A binding site that mixes exposed hydrocarbon with scattered charges poses a double problem: a binder must cover the nonpolar surface closely without stranding polar groups away from water. The target here, a streptococcal DUF1934 domain-containing protein, presented such a site across its strands and adjoining loops, and the binder was a 124-residue nanobody, numbered sequentially along its chain. All structures were computational models, and all binding outcomes were predictions drawn from them rather than measurements.

Target sequence: MQIHLRNEIDLDGQREVIDQTHPVDVTEKNGFSYFIFVNEEKERVVIKCNDQELIMTRFSSPKSVLRFHREVQALVTIPTPMGIQHFMTKTSKFIFDKTNHSIKLDYVLKQPDSESQNIFAKYQLELTWF

Starting nanobody: QVQLVESGGGLVQAGGSLRLSCAASGRTDGPYAIGWFRQAPGKEREFVAAIRWRGGNTYYADSVKGRFTISRDNAKNTVYLQMNSLKPEDTAVYYCAAFQLLLAALGGEYHLYWGQGTQVTVSS

Structure prediction before any mutation:
Amino acid sequence: MQIHLRNEIDLDGQREVIDQTHPVDVTEKNGFSYFIFVNEEKERVVIKCNDQELIMTRFSSPKSVLRFHREVQALVTIPTPMGIQHFMTKTSKFIFDKTNHSIKLDYVLKQPDSESQNIFAKYQLELTWF
Amino acid sequence: QVQLVESGGGLVQAGGSLRLSCAASGRTDGPYAIGWFRQAPGKEREFVAAIRWRGGNTYYADSVKGRFTISRDNAKNTVYLQMNSLKPEDTAVYYCAAFQLLLAALGGEYHLYWGQGTQVTVSS
């Protein structure tokens, strides 16, 4: 099985596209779907999702965790040389379509505990497996 | 896509001071952060300091805390590293780097764009 990941990123009016395809193991357990693959950096990636939320864990040292939720803002933990950085995702589109083997997320990254519209980028993420 | 140009390196005696500059161009909104790394001969490149482009938060490696200060001039799109109380172990090539969060969702949480480097030599 293959997973195709495409992320269209809007960085303050400049558009970037990241497009990757990897061999993937797809399993289901306790009402969650799991997508397990190895990225280009040779790190294990686990995507755990259902109809409400998606959690992408990248097993770097230390690991990074990206969380997305249909209705609430979710915590992102990213290791950097500056130390661990925290953001929030705000997800405006969350579609998990098991029948057509697709996941579509529209989201933004924000500073935690901010009431302002302090958005770092806008993202359109599509996952398909086949 | 971001261009970085370092300046201000040179030879200085232990206990002395030096100020490095990093001019950034190529994007109107700036990166997530701009900072400095250094590489001594035979060693891996290591983080020194960074400043957030928005909000101005600063970050320092433990080895330079209290001696180095990072700052930014918004009008010139330039980041400065003021290095005080320099030691021979601070001798290295210093690289300016820009942090971009462009890749956070699909492999690599950030990307680094590098300058050409500037030599700092601290004599005993």

The starting nanobody, which served as the first lead, gathered its binding loops (the CDRs) and two framework phenylalanines around the target's Pro81 and Met82, while CDR3 also reached across the strands. Every substitution below was made in the binder.

D29W/R54L was predicted to be unfavorable for binding. In CDR1, Trp29 removed a like-charge approach to target Asp12 but found no lasting partner. In CDR2, Leu54 traded a hydrogen bond to the target's Ile119 backbone for contact with Phe120. The nanobody shifted, and its Tyr32 lost three packing partners.

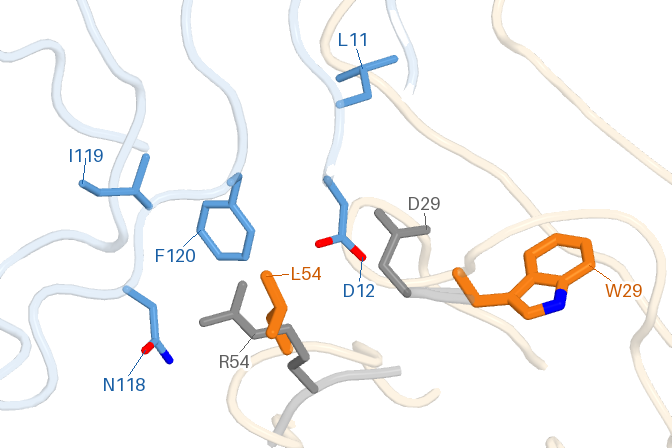
D29W/R54L near target Asp12, Ile119 and Phe120, with old side chains gray, new ones orange and target residues blue. Dashes in these pictures mark polar contacts in a single prediction; some don't hold up in repeat predictions, and the text doesn't count them.

The computed affinity conferred by Y32F/F99V roughly equaled that of the current lead. Phe32 still lay against target Met82 and Phe87 but lost Phe120 and the hydrogen bond to Gln85. In CDR3, Val99 only grazed Met82, where phenylalanine had covered both it and Pro81. Neither original side chain seemed indispensable.

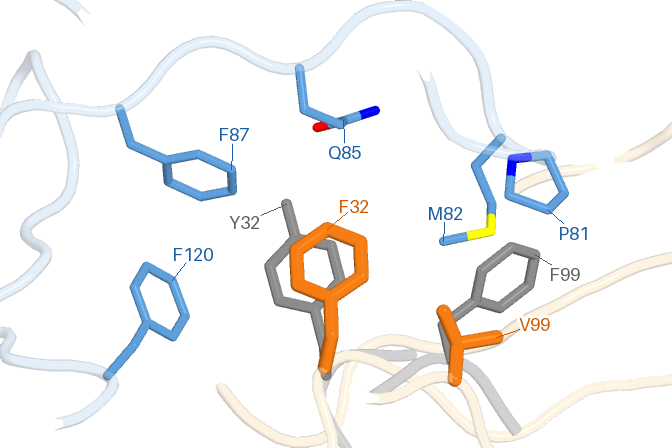
Y32F/F99V near target Pro81, Met82, Gln85 and Phe87.

With R54Q on the binder, predicted binding stayed about level. Glutamine hydrogen-bonded to target Asn118 instead of the Ile119 backbone, so one polar contact apparently stood in for another.

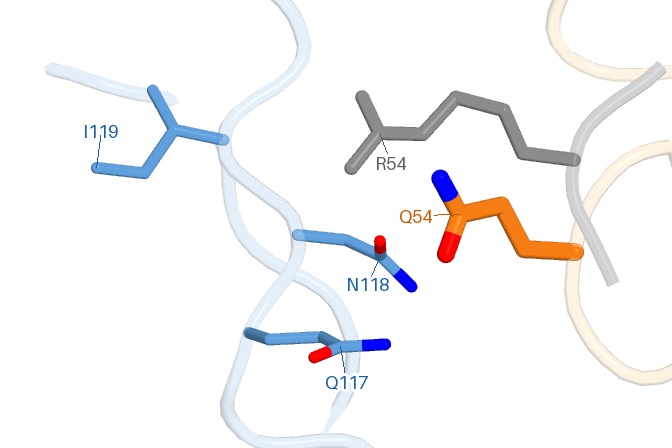
R54Q near target Asn118 and Ile119.

Our calculations indicated that F99K strongly disfavored complex formation. The mutant could not be placed reliably on the target. Nonpolar Pro81 and Met82, the former partners of Phe99, probably offered a lysine charge no compensation for lost water.

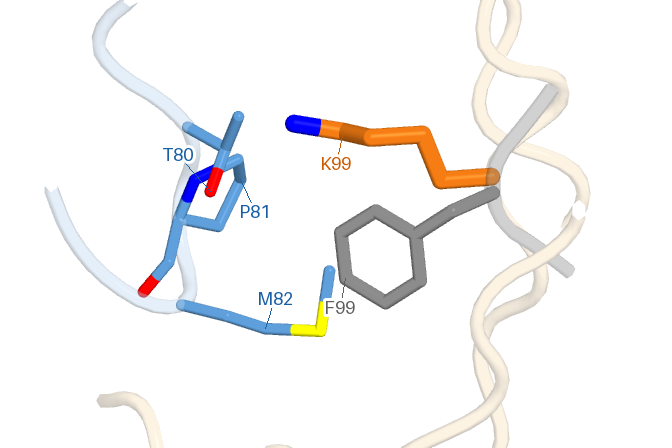
F99K near target Pro81 and Met82.

G55N/A105G held the predicted advantage over the current lead and replaced it. Neither position had made a steady contact, but Asn55 in CDR2 now hydrogen-bonded to target Asp12, and the Gly105 backbone in CDR3 to target Arg58. As the nanobody moved, its Arg52 gained a salt bridge to Asp12 and its Leu102 reached Ile18, although its Tyr32 lost packing. The two substitutions' contributions could not be separated.

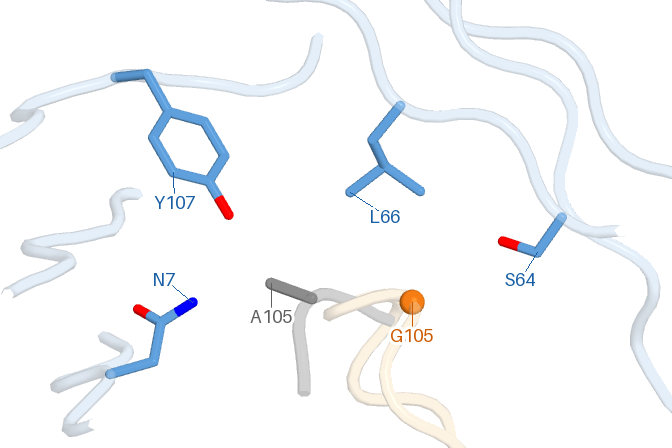
A105G near target Asn7, Ser64, Leu66 and Tyr107.

The computed effect of F99Y/L112F on binding was highly unfavorable, and no dependable complex emerged. Both original residues had rested on the target's Pro81–Met82 loop, where an added hydroxyl or a bulkier neighbor may have fitted poorly.

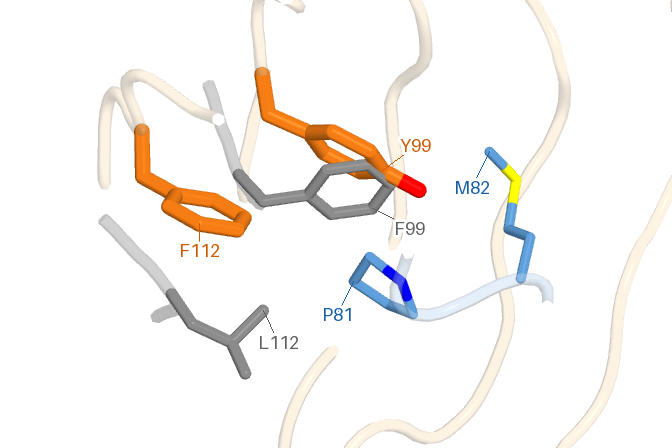
F99Y/L112F near target Pro81 and Met82.

The affinity expected from G30S/L102I trailed that of the current lead. Ser30 in CDR1 gained contact with target Asp12, but Arg52 lost its salt bridge there. Leu102 had lain against target Ile9, Glu16 and Ile18, with a backbone hydrogen bond to Tyr123, whereas Ile102 merely brushed the two isoleucines. Branching nearer the backbone may have spoiled the fit.

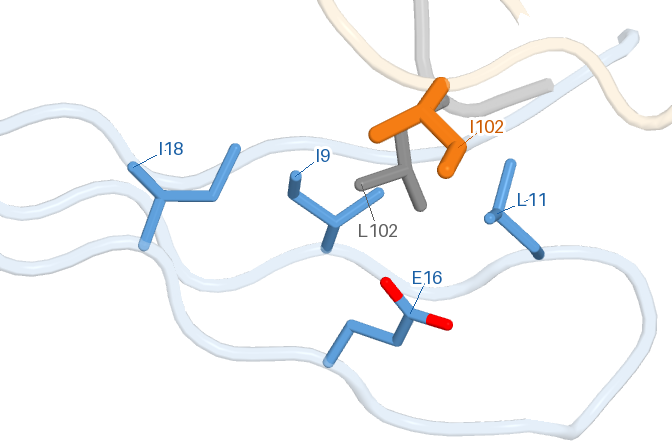
L102I near target Ile9, Leu11, Glu16 and Ile18.

Placing A104D on the binder lowered predicted binding. The CDR3 alanine had sat loosely among mostly nonpolar target residues, including Ile9, Met56 and Leu66. Aspartate met only Ile18, which could not neutralize its charge, and this may explain why the nanobody shifted and lost the Arg52 salt bridge.

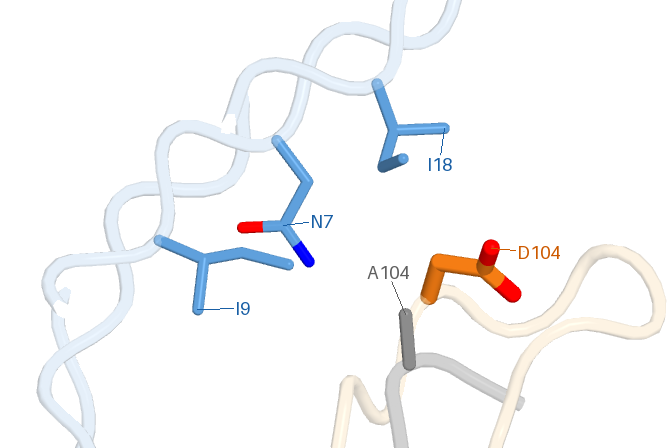
A104D near target Asn7, Ile9 and Ile18.

According to our calculations, R52Y/Y110T greatly disfavored the complex. Tyr52 barely reached target Leu11, giving up both the Asp12 salt bridge and arginine's packing and backbone hydrogen bond at Phe120. In CDR3, Thr110 lost tyrosine's hold on target Pro79, Thr80 and Pro81. Either loss could have been costly.

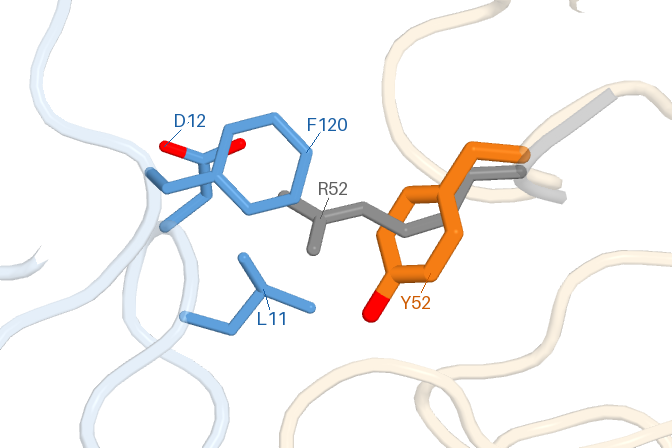
R52Y near target Leu11, Asp12 and Phe120.

When L101F/G108R was compared with the current lead, the predicted advantage lay with the lead. Phe101 kept target Thr80 but exchanged Met82 and Phe120 for Phe87. Arg108 lost glycine's backbone hydrogen bond to target Glu41 and, despite its complementary charge, formed no salt bridge in return.

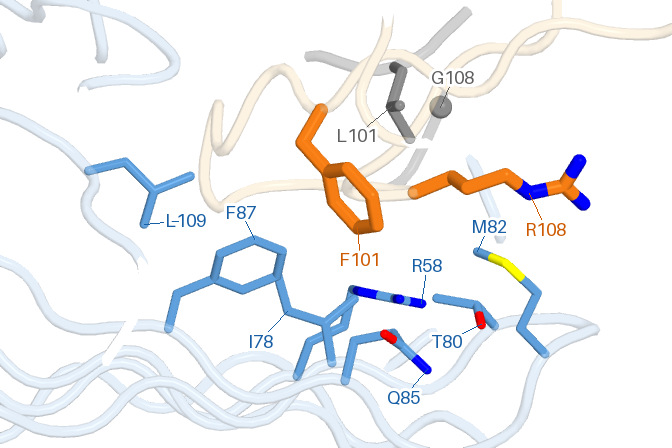
L101F/G108R near target Arg58, Thr80, Met82 and Phe87.

L103M/G107N had a markedly unfavorable effect on modelled binding. Leu103, in CDR3, had nestled among target Ile78, Phe87, Leu109 and Phe120. Methionine kept only Leu109 and reached Phe68 and Tyr123 instead, while Asn107, like the glycine before it, hardly engaged the target. The nanobody shifted, losing the Leu102 backbone hydrogen bond.

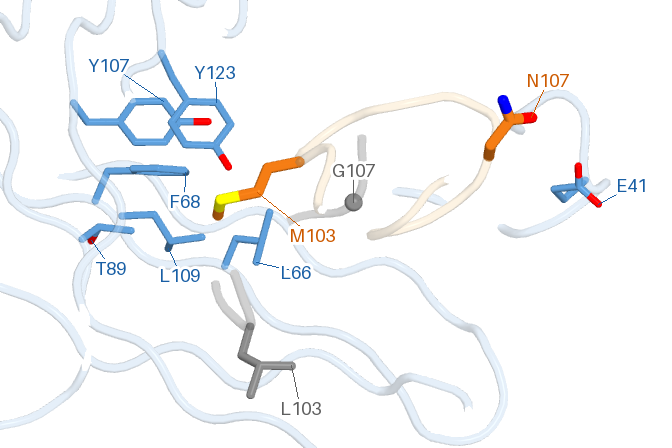
L103M/G107N near target Glu41, Phe68, Leu109 and Tyr123, with the old binder laid onto the new pose.

The predicted affinity conferred by L106S fell short of the current lead's. This CDR3 leucine had covered target Leu5 and Met56 and hydrogen-bonded through its backbone to Asn39. Serine kept none of these contacts and only skimmed Ile18 and Gln20, suggesting that this part of the loop had lost its seating.

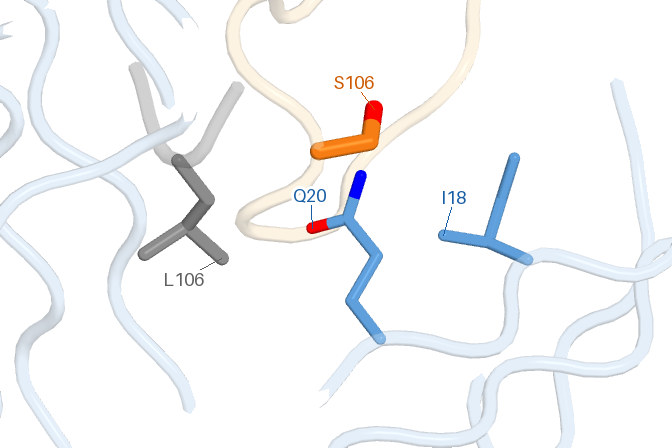
L106S near target Ile18 and Gln20, with the old binder laid onto the new pose.

With L103W on the binder, computed binding dropped sharply. Tryptophan retained target Ile78 but abandoned Phe87, Leu109 and Phe120 for Leu66 and Tyr123. The nanobody moved and its Arg52 salt bridge broke, as though the large ring could not occupy leucine's place.

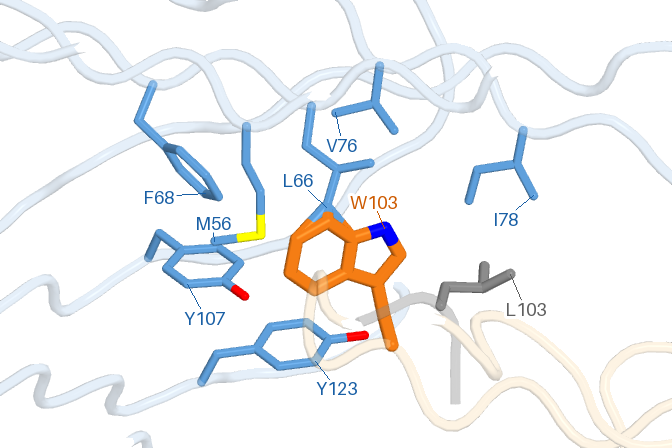
L103W near target Leu66, Ile78 and Tyr123.

Our calculations showed N55K/L112W heavily disfavoring association. Lys55 lost the hydrogen bond to target Asp12 and scarcely touched Asp113, while Trp112 lay on Met82 instead of Pro81. In the altered pose, binder Phe37 also left Pro81. Both mutants with an aromatic residue at 112 thus fared badly, although neither isolated that substitution.

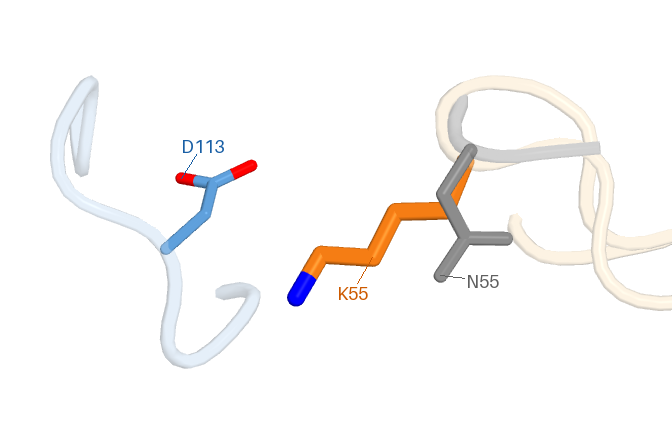
N55K near target Asp113, with the old binder laid onto the new pose.

Between L103S and the current lead, the predictions gave the lead a wide advantage, and the mutant had no reliable pose. Serine was presumably too small and polar for the nonpolar cluster that leucine had filled. Together with the methionine and tryptophan results, this suggested that shape mattered as well as hydrophobicity.

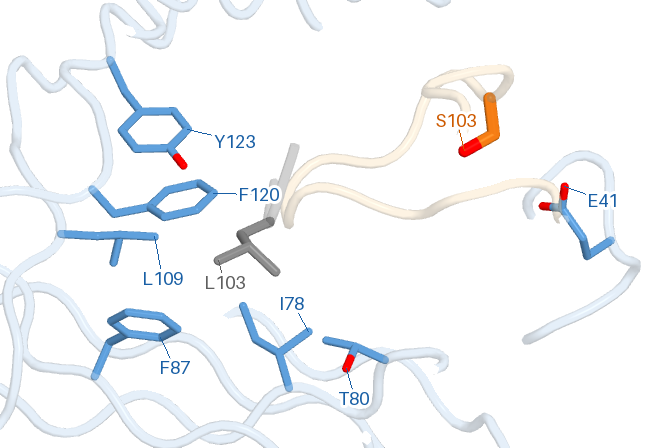
L103S near target Ile78, Phe87, Leu109 and Phe120, with the mutant laid onto the earlier design's pose.

A33L was predicted to favor binding and was carried forward. Alanine at this CDR1 position had made no steady contact in the current lead, whereas leucine reached target Met82, plausibly burying more of its nonpolar side chain. Binder Glu109 also regained a salt bridge to target Arg58. Asn55 lost its contacts with Asp12, which were evidently dispensable.

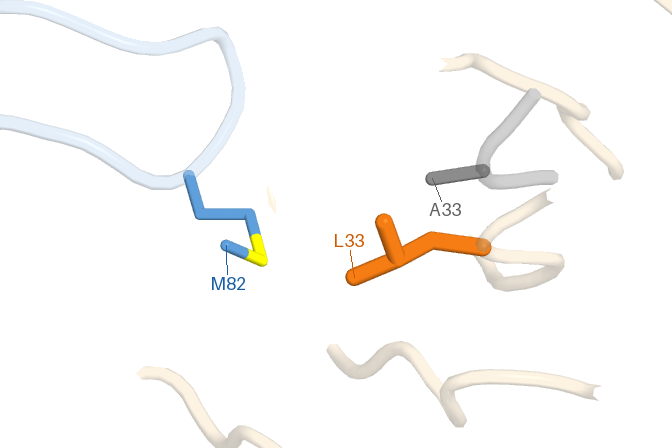
A33L beside target Met82.

The computed affinity conferred by L106S/Y110W exceeded that of the current lead, and both substitutions were kept. Trp110 spread over target Pro79, Thr80 and Pro81, where tyrosine had by then touched only Pro81. Ser106 lost target Met56 but this time preserved the Leu5 contact and the Asn39 backbone hydrogen bond. Since L106S alone had weakened predicted binding in the earlier lead, the broader ring was a plausible source of the gain, but it was never tested separately.

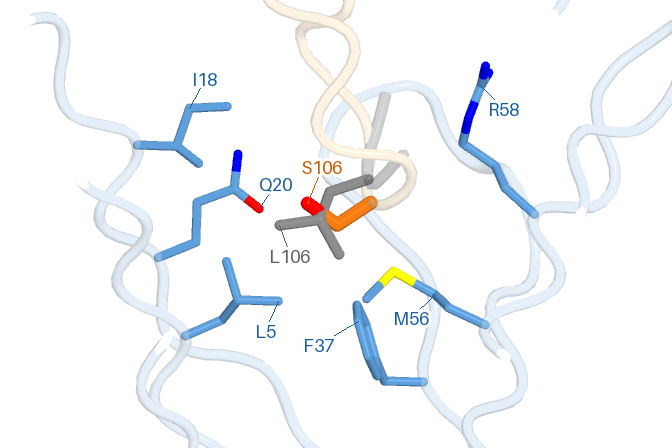
L106S near target Leu5, Ile18, Met56 and Arg58.

This last mutant was the best design overall. It carried A33L/G55N/A105G/L106S/Y110W, had a confidently modelled interface, and was predicted to bind far better than the starting nanobody.

Final nanobody: QVQLVESGGGLVQAGGSLRLSCAASGRTDGPYLIGWFRQAPGKEREFVAAIRWRNGNTYYADSVKGRFTISRDNAKNTVYLQMNSLKPEDTAVYYCAAFQLLLAGSGGEWHLYWGQGTQVTVSS

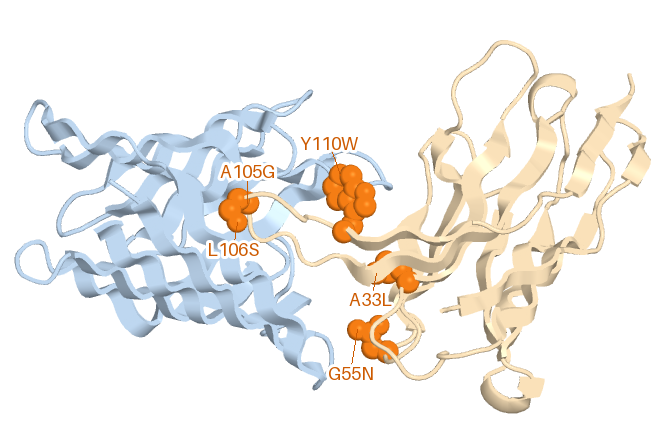
The final complex, with the target pale blue, the binder pale orange and side chains that differ from the start as orange spheres.

Taken together, the predictions favored close nonpolar coverage of the target's Pro79–Met82 loop, supplied by binder Leu33, Phe99, Trp110 and Leu112 with framework Phe37 and Phe47. They also favored a run of leucines in CDR3: Leu101 against target Pro81 and Phe120, Leu102 against Ile9, Leu11 and Ile18, and especially Leu103 among Ile78, Phe87, Leu109 and Phe120. Around these, the preferred design paired binder Arg52 with target Asp12 and binder Glu109 with target Arg58, and made backbone hydrogen bonds from positions 102, 106 and 108 to target Tyr123, Asn39 and Glu41. The predictions argued against unpartnered charges at binder positions 99 and 104, against replacing Leu103 and, less certainly, against aromatic bulk at 112 or giving up Arg52. Larger nonpolar side chains were favored at 33 and probably 110, where they extended coverage of the target loop without displacing the CDR3 leucines.